# Shaping an antibody against a helix-turn-helix protein

The target is a helix-turn-helix protein from Streptosporangiaceae, possibly one domain of a larger chain. Its site spans a helical surface, an adjoining loop, nearby strands and the acidic C-terminal tail.

Target sequence: MPPTIRLRDGADERLKKAFALDTDTALANHIGVDQGHYSRILNGRTSPGPSFQARLLIAAEKLGIDFYDLFEVVPDPDLQDT

Starting antibody Fv: VH: QVQLQESGPGLVKPSETLSLTCTVSGGSVSAYFQHWGWIRQPPGKGLEWIGSIFPKEITEYNPSLKSRVTISVDTSKNQFSLKMNSMTAADTAVYYCARQIEEYSDDDGGQFLIYFDYWGQGTLVTVSS VL: QSALTQPPSVSGAPGQRVAISCTGSSANIGSRYAVHWYQQLPRTAPKLLIYGNSLRASGVPDRFSGSQSGTSASLVITGLQPEDEADYFCQSVDENLKALVFGTGTKVTVL

Backbone model:
């Protein structure tokens, strides 16, 4: 598989706290991302897509939170150490 | 390149439990965004999804089989396994392990892509007295 | 019966075009879930052929193409070759059954 992006552990809790939101659904609605995609990202099932990444960064810009605060690169999932 | 190999008994008596193991090589059973599934195919018939395992050992099972199926992972051996209780003649099939990929396409309303990109060679399990 | 229905068989001469339909419902095709296709050569495991409705898996020749419209999907083989003689299965997720579902399968025969 090609290199990809994952959401950092705890990024969701940081953002819910910053936006004063109680649920993952409320956060997804607030930033305008697909709720199903968000749920699968949180559960480690799918990587965040380009639109998800962009919308999250736009929402986080006012908080001074940048790309590497929220996301990290997974160089090649097939070659990761276990 | 990821490769999968099923192992386990080819013959199971009625009412007994099937136990199969899939060994993953050329990759890690713990790799990000890769999930692991079991599919079966009765001889000369179609394919039936049994279930899949996801991060944190979260499982999803075909509701028609859920009551008698358990899927587990052993990261130390780079394996995942299928246990199916109360086997009957109707459970005679070739059993495949496969890597499940889940992707999201942003195009036009968004779709989930949930599919199996690598398959084991399969193992025939016969249920007979 | 099966949530995804395919013709039991189709046939064509070498060089011809064959099409395989996969007929479903709004719960499994045209929903939030894409359709995928597998080729199963005799006495072998299924192999991913098409994913995401129309994307070719690695190493699949461009004479294989997939599409989706309404509650149906289609696999088309152009320039049919003897090695294309196999069973073909579509696959999706059914929202009502809460399960991954495979089509009934189609045997392609090369005359």
């Amino acid at each position: 598989m090609p290199p990809t992006i994952r959401l950092r552990d705890g990024a969701d809790e940081r953002l819910k706290k910053a936006f004063a939101l109680d649920t993952d659904t409320a956060l997804a609605n607030h930033i305008g991302v697909d709720q199903g995609h968000y749920s699968r990202i949180l559960n480690g099932r799918t990587s965040p897509g380009p639109s998800f990444q962009a919308r999250l960064l736009i929402a986080a810009e006012k908080l001074g939170i940048d790309f590497y605060d929220l996301f990290e690169v997974v160089p090649d999932p097939d070659l990761q150490d276990t | 390149q990821v490769q999968l190999q099923e192992s386990g008994p080819g013959l199971v008596k009625p009412s007994e439990t099937l136990s199969l193991t899939c060994t993953v090589s050329g990759g890690s059973v713990s790799a990000y965004f890769q999930h692991w599934g079991w599919i079966r195919q009765p001889p000369g018939k179609g394919l039936e999804w049994i279930g899949s395992i996801f991060p944190k050992e979260i499982t999803e099972y075909n509701p028609s089989l859920k009551s008698r199926v358990t899927i587990s992972v052993d990261t130390s051996k780079n394996q995942f396994s299928l246990k199916m209780n109360s086997m009957t003649a109707a459970d005679t099939a070739v059993y495949y392990c496969a890597r499940q990929i889940e992707e999201y396409s942003d195009d036009d309303g968004g779709q989930f892509l949930i599919y199996f990109d690598y398959w084991g060679q399969g193992t025939l399990v016969t249920v007979s007295s | 019966q099966s949530a995804l229905t395919q013709p039991p068989s189709v046939s064509g001469a070498p060089g011809q075009r064959v099409a395989i339909s996969c007929t479903g419902s709004s719960a499994n095709i045209g929903s939030r879930y894409a359709v995928h296709w597998y080729q199963q050569l005799p006495r072998t495991a299924p192999k991913l052929l098409i994913y995401g409705n129309s994307l070719r898996a690695s190493g699949v020749p461009d004479r294989f193409s997939g599409s989706q419209s309404g509650t149906s999907a289609s696999l088309v083989i152009t320039g049919l070759q003897p090695e294309d003689e196999a069973d073909y299965f579509c696959q999706s997720v059914d929202e009502n059954l809460k399960a991954l579902v495979f089509g009934t399968g189609t045997k392609v025969t090369v005359l």

Binder residues are marked HC (heavy chain) or LC (light chain), and unmarked residues belong to the target. Numbering is sequential along each chain. Every structure and binding outcome here is computed, and none is measured. Each mutant is made from, and compared with, the best design so far, called the working design.

## 1. HC F54Y, R99F and E103D

HC Phe54 rests against Arg45, HC Arg99 forms a salt bridge with Asp78, and HC Glu103 grazes Thr46. Does this mutant gain or lose predicted affinity?

Result: It loses a great deal, and no reliable complex emerges. Removing the charge that pairs with Asp78 is a plausible cause, but the three replacements cannot be separated.

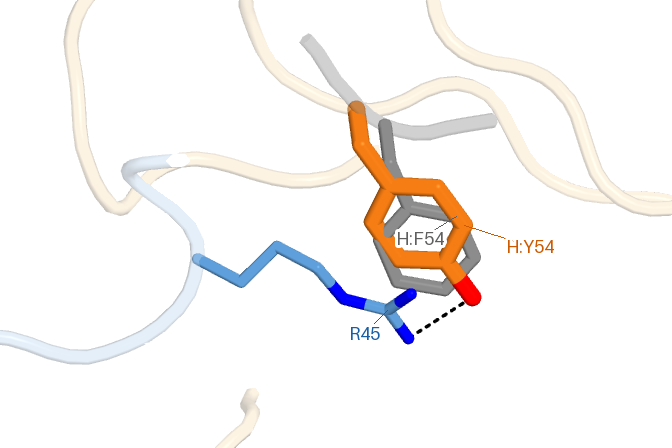
HC F54Y beside Arg45, with the old side chain gray, the new one orange and the target blue. Throughout, dashed lines are the polar contacts of just the one model drawn; the text goes by what most predictions agree on, which may be fewer bonds.

## 2. HC F112Y

HC Phe112, in CDR-H3, lies against the helical residues Gly36, His37 and Arg40. Would you expect tyrosine to loosen the binder's hold?

Result: Yes, the predicted hold loosens. HC Tyr112 still touches Gly36 and Arg40, and adds hydrogen bonds to Asp34 and the His37 backbone. These contacts do not explain the loss.

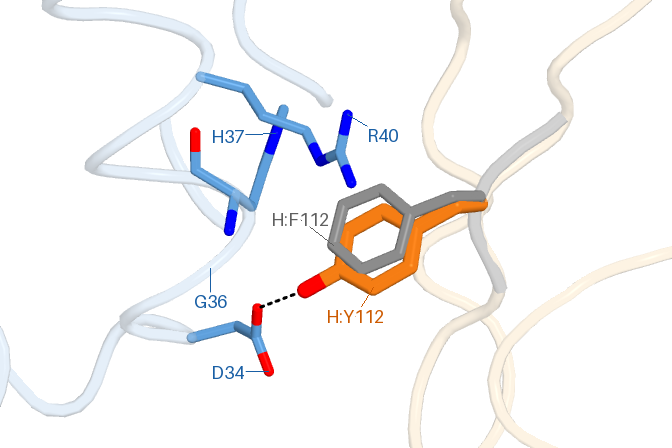
HC F112Y with Asp34, Gly36, His37 and Arg40.

## 3. HC G26A, A31K and D106M

In CDR-H1, HC Gly26 brushes Asp78, and HC Ala31 brushes Pro77 and Gln80. HC Asp106, in CDR-H3, sits against Ser51. Can you order this mutant without expecting weaker binding?

Result: No, predicted binding drops sharply, with no dependable binding geometry. All three side chains grow, so crowding is possible, though no single replacement can be blamed.

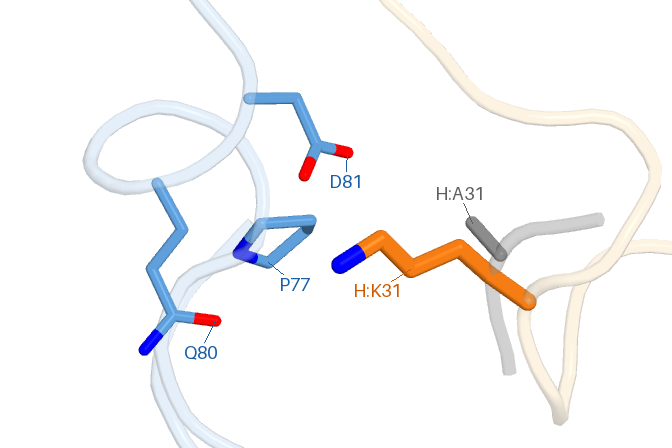
HC A31K with Pro77, Gln80 and Asp81.

## 4. HC E60R

HC Glu60, in CDR-H2, makes a salt bridge with Arg45. True or false: arginine here changes predicted binding very little.

Result: False; modelled binding deteriorates severely, and the binder cannot be placed with confidence. Reversing the charge probably turns attraction to Arg45 into repulsion.

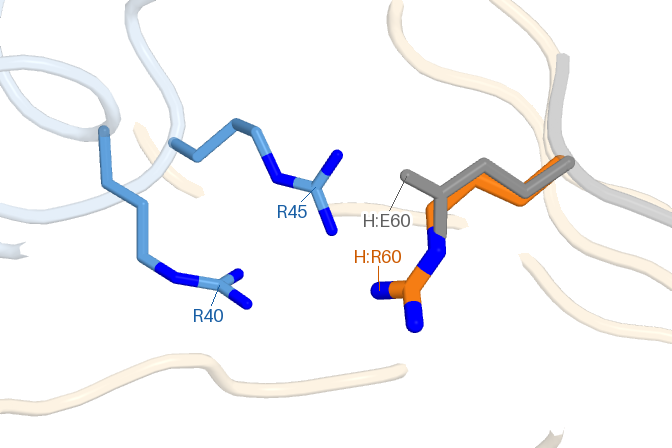
HC E60R laid onto the earlier design's pose, with Arg40 and Arg45.

## 5. HC E57G

HC Glu57, in CDR-H2, makes no lasting contact with the target. Does glycine raise or lower predicted affinity?

Result: Predicted affinity rises greatly, and this becomes the working design. HC Gly57 has no steady contact either. Elsewhere, HC Ser28 gains a hydrogen bond to Asp81 and the HC Ser30 backbone bonds to Thr82, while HC Pro55 leaves Gly44. Added flexibility, or one less negative charge, may help the binder settle against the acidic tail.

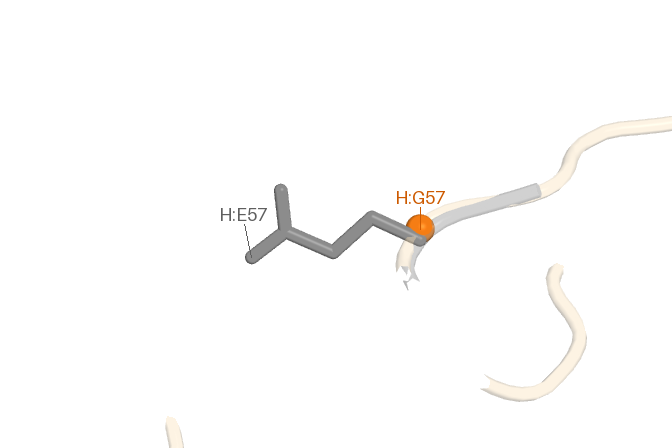
HC E57G, with no target residue near enough to draw.

## 6. HC G27H

HC Gly27, in CDR-H1, only skims Asp78. Would you expect histidine to weaken the grip?

Result: Yes, the predicted grip is far weaker. HC His27 meets Pro77 and HC Phe33 gains contact with Arg45, but HC Ser28 and HC Ser30 lose their bonds to Asp81 and Thr82. The added ring may push the tail out of position.

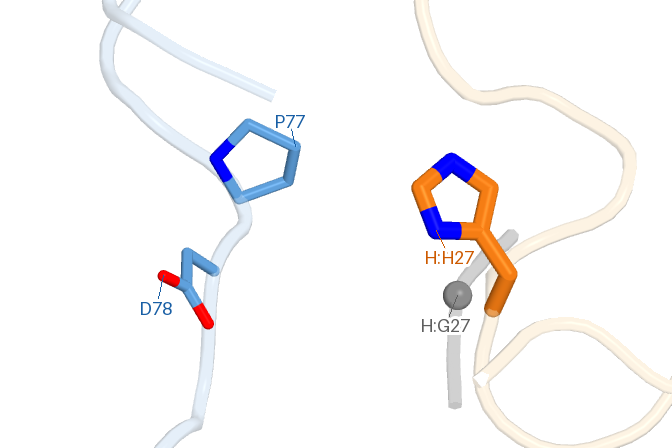
HC G27H with Pro77 and Asp78.

## 7. HC Q34L

HC Gln34, in CDR-H1, touches Met1 and hydrogen-bonds to Asp78. Can you substitute leucine and expect to keep binding?

Result: No, predicted binding falls steeply. HC Leu34 contacts Met1 and Pro77, and HC Phe33 reaches Arg45, but leucine's side chain cannot bond to Asp78. The serine bonds to Asp81 and Thr82 also vanish, suggesting that the glutamine helps hold the tail in place.

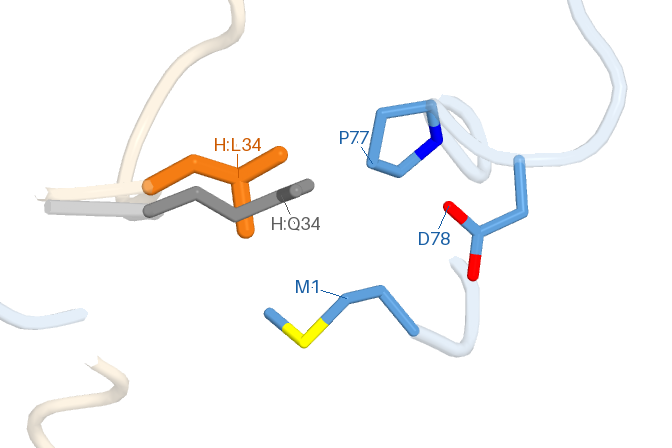
HC Q34L with Met1, Pro77 and Asp78.

## 8. HC F112Y with LC A57P and N96S

HC Phe112 still lies against Gly36, His37 and Arg40. Neither LC Ala57 (CDR-L2) nor LC Asn96 (CDR-L3) consistently touches the target. True or false: these replacements leave predicted binding much the same.

Result: False; predicted binding improves, and all three join the working design. HC Tyr112 bonds to Asp34 and touches Gly36 and Arg40, while the new LC residues make no steady contact. Hydrogen bonds appear from the HC Glu102 backbone to Thr46 and from LC Tyr33 to Arg40. Since HC F112Y alone fares worse in mutant 2, the gain probably depends on the LC replacements or the HC E57G background.

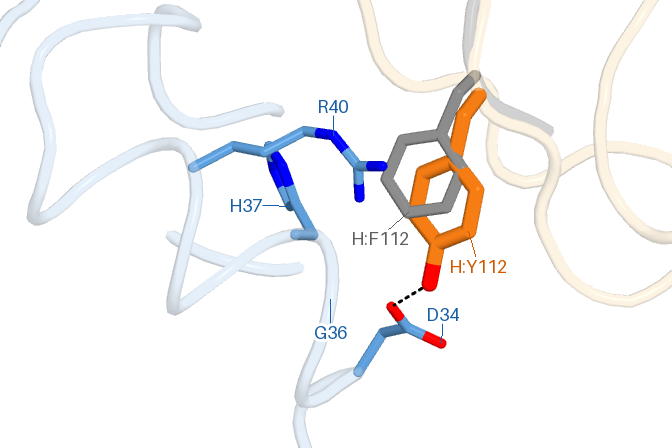
HC F112Y with Asp34, Gly36, His37 and Arg40.

## 9. HC A31G

HC Ala31 now rests against Asp78. Does the glycine mutant gain or lose predicted affinity?

Result: It loses predicted affinity. HC Gly31 only grazes the tail, and HC Ser30 stops packing against Asp81, although HC Tyr32 picks up Pro77 and HC Phe33 picks up Met1. In this background, alanine's methyl group may help seat the tail.

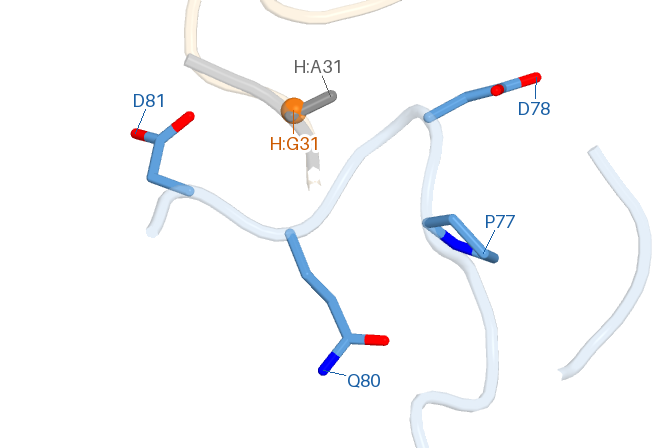
HC A31G with Pro77, Asp78, Gln80 and Asp81.

## 10. HC Y32H, F33Y and R99Q

HC Tyr32 contacts Arg6, Val74 and Gln80 through Thr82. HC Phe33 lies against Thr4, Arg6, Gly44, Thr46 and Ser47, and HC Arg99 pairs with Asp78. Would you expect this mutant to hold more loosely?

Result: Yes, the predicted hold is much looser, with no trustworthy bound arrangement. Altering two heavily engaged rings while removing a salt bridge probably disrupts too much, though each replacement's share is unknown.

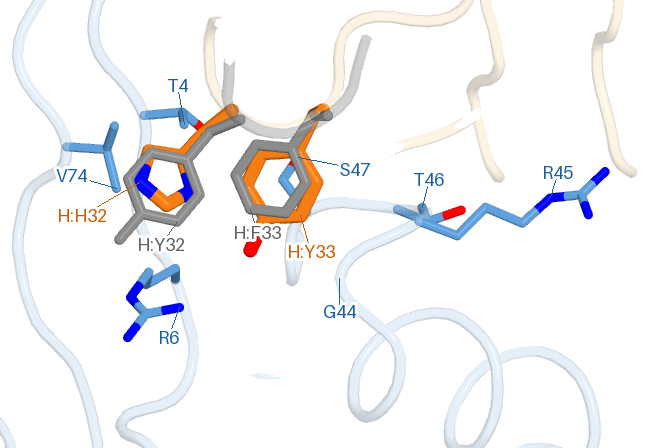
HC F33Y and HC Y32H with target residues including Thr4, Arg6, Thr46 and Val74.

## 11. HC A31P

The working design retains HC Ala31, against Asp78. Could you order the proline mutant without expecting a loss?

Result: No, predicted binding drops heavily. HC Pro31 merely brushes Pro77 and Gln80. HC Ser28 loses its bond to Asp81, and HC Ser30 loses Asp81 packing and its backbone-to-backbone bond with Thr82. Proline's constrained backbone may distort the loop that receives the tail.

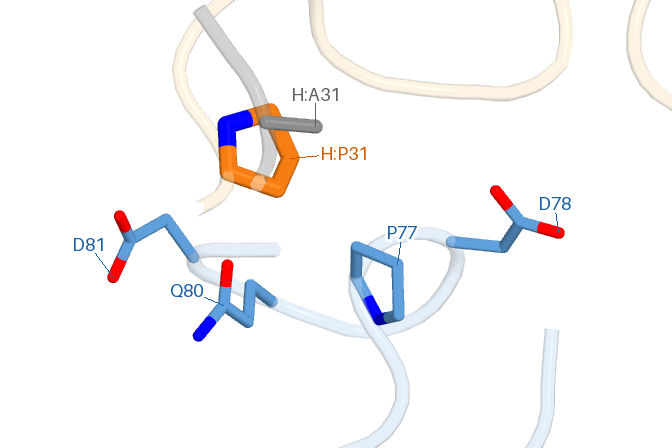
HC A31P with Pro77, Asp78, Gln80 and Asp81.

## 12. HC S28T, E102L and Y112G

HC Ser28 bonds to Asp78 and Asp81. HC Glu102, in CDR-H3, pairs with Arg45 and bonds through its backbone to Thr46. HC Tyr112 engages Asp34, Gly36 and Arg40. True or false: this mutant scarcely changes predicted binding.

Result: False; computed binding deteriorates greatly, and the binder's placement becomes uncertain. Losing a partner for Arg45 together with the ring covering the helix is a likely explanation, but neither is isolated.

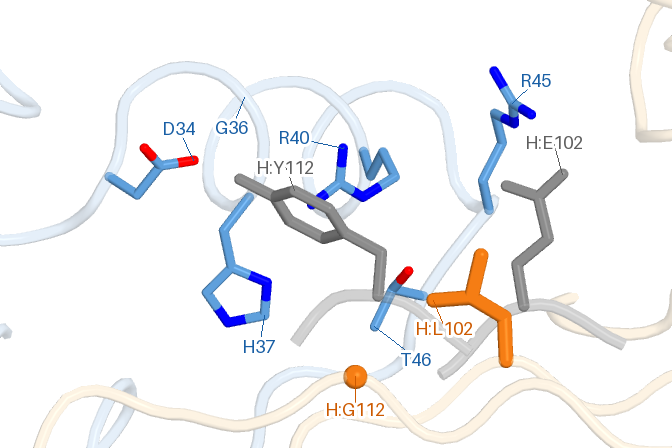
HC E102L and HC Y112G with Asp34, Gly36, His37, Arg40, Arg45 and Thr46.

## 13. HC A31G, H35N and I58S

In CDR-H1, HC Ala31 touches Asp78, while HC His35 rests on Arg45 and bonds to its backbone. HC Ile58, in CDR-H2, has no stable contact. Does predicted affinity rise or fall?

Result: Predicted affinity rises, and all three replacements are carried forward. HC Asn35 preserves both Arg45 interactions, HC Gly31 skims the tail, and HC Ser58 makes no steady contact. HC Lys56 now bonds to the Leu42 backbone and touches Asn43, and HC Phe33 trades Gly44 for Met1. Packing of HC Ser30 on Asp81 and HC Gln34 on Met1 is lost. Because HC A31G alone is unfavorable, one or both companions probably supply the benefit, perhaps by repositioning CDR-H2.

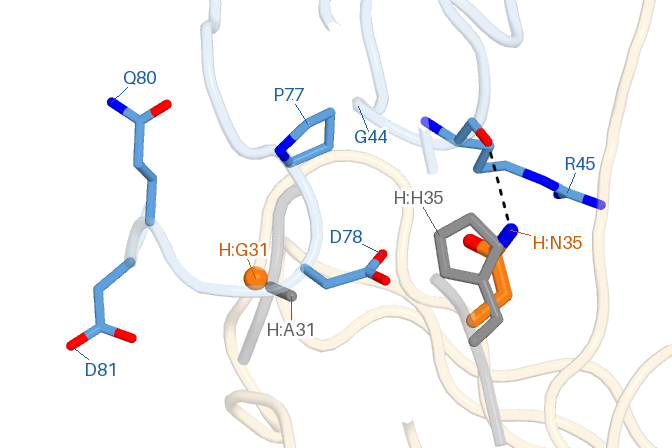
HC A31G and HC H35N with Gly44, Arg45, Pro77, Asp78, Gln80 and Asp81.

## 14. HC P55S, E102R and Y112K

HC Pro55 is back against Gly44, HC Glu102 bridges Arg40 and Arg45, and HC Tyr112 covers Asp34, Gly36 and Arg40. Would you expect these replacements to loosen the hold?

Result: Yes, the modelled hold loosens drastically, leaving no convincing complex. Two new positive charges facing the target's arginines probably repel them, and losing the proline may also matter.

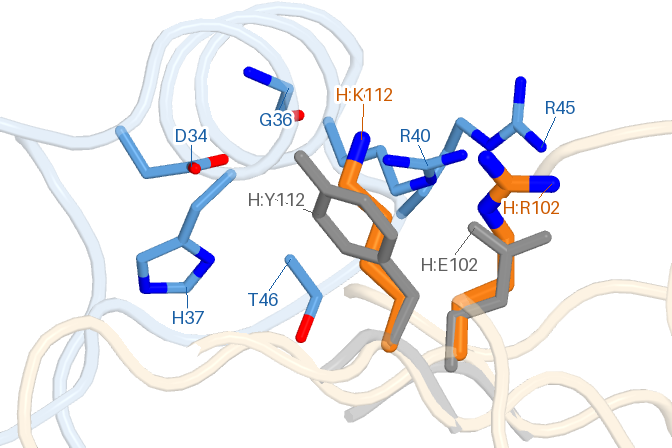
HC Y112K and HC E102R laid onto the earlier design's pose, with target residues including Asp34, Arg40 and Arg45.

## 15. HC S30F, E60L and Y104R

HC Ser30 bonds to Asp81 and Thr82, HC Glu60 pairs with Arg45, and HC Tyr104, in CDR-H3, leans on Asp34 and His37. Can you order this mutant and expect binding to hold up?

Result: No, predicted binding is far poorer. HC Arg104 forms a salt bridge with Asp34 and touches His37, which HC Asp107 also engages. However, HC Phe30 and HC Leu60 find no steady partners, and HC Ser28 and HC Gln34 lose their bonds to Asp78. The losses at the tail and Arg45 apparently outweigh the gains.

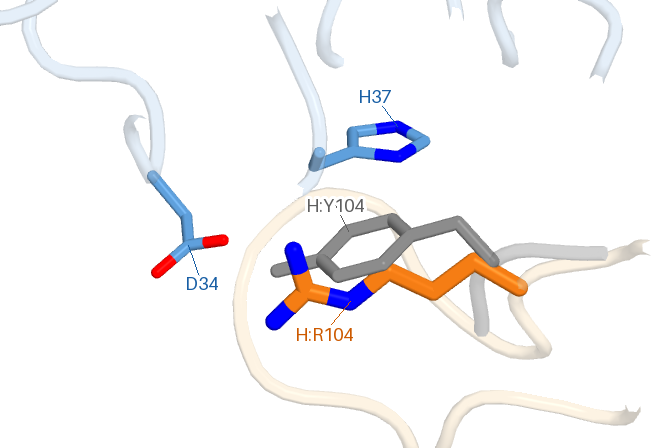
HC Y104R with Asp34 and His37.

## What this target wants from a binder

Mutant 13 is the best design overall, with far better predicted binding than the start. It carries HC A31G, H35N, E57G, I58S and F112Y, plus LC A57P and N96S.

Final sequence: VH: QVQLQESGPGLVKPSETLSLTCTVSGGSVSGYFQNWGWIRQPPGKGLEWIGSIFPKGSTEYNPSLKSRVTISVDTSKNQFSLKMNSMTAADTAVYYCARQIEEYSDDDGGQYLIYFDYWGQGTLVTVSS VL: QSALTQPPSVSGAPGQRVAISCTGSSANIGSRYAVHWYQQLPRTAPKLLIYGNSLRPSGVPDRFSGSQSGTSASLVITGLQPEDEADYFCQSVDESLKALVFGTGTKVTVL

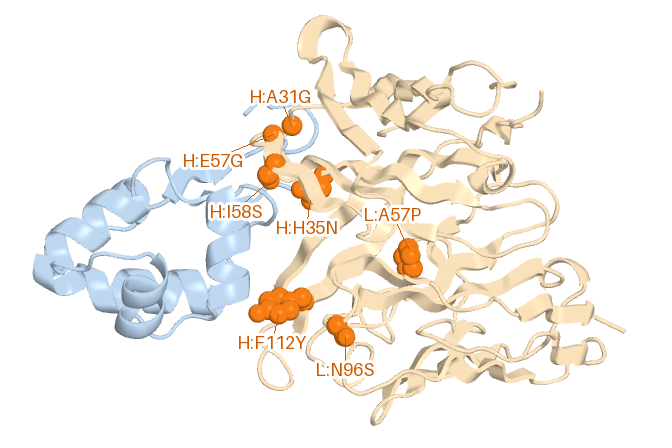
The final complex, with the target pale blue, the binder pale orange and side chains that differ from the start as orange spheres.

The predictions favor complementary charges: acidic HC Glu60 and HC Glu102 around Arg45, the latter also reaching Arg40, and basic HC Arg99 and LC Arg32 opposite Asp78 and Asp34, respectively. Aromatic rings supply the packing, with HC Tyr32 and HC Phe33 around Arg6, HC Phe54 on Arg45, and HC Tyr104 and HC Tyr112 along the helix. Most of these roles are inferred from contacts and combined replacements.

At the tail, the predictions favor hydrogen bonding from HC Ser28, HC Ser30 and HC Gln34, with small residues at HC positions 27 and 31. They also favor glycine at HC position 57, despite its lack of steady contact. They disfavor positive charges facing Arg40 or Arg45, hydrophobic replacements for polar partners, and added bulk or rigidity where CDR-H1 meets the tail.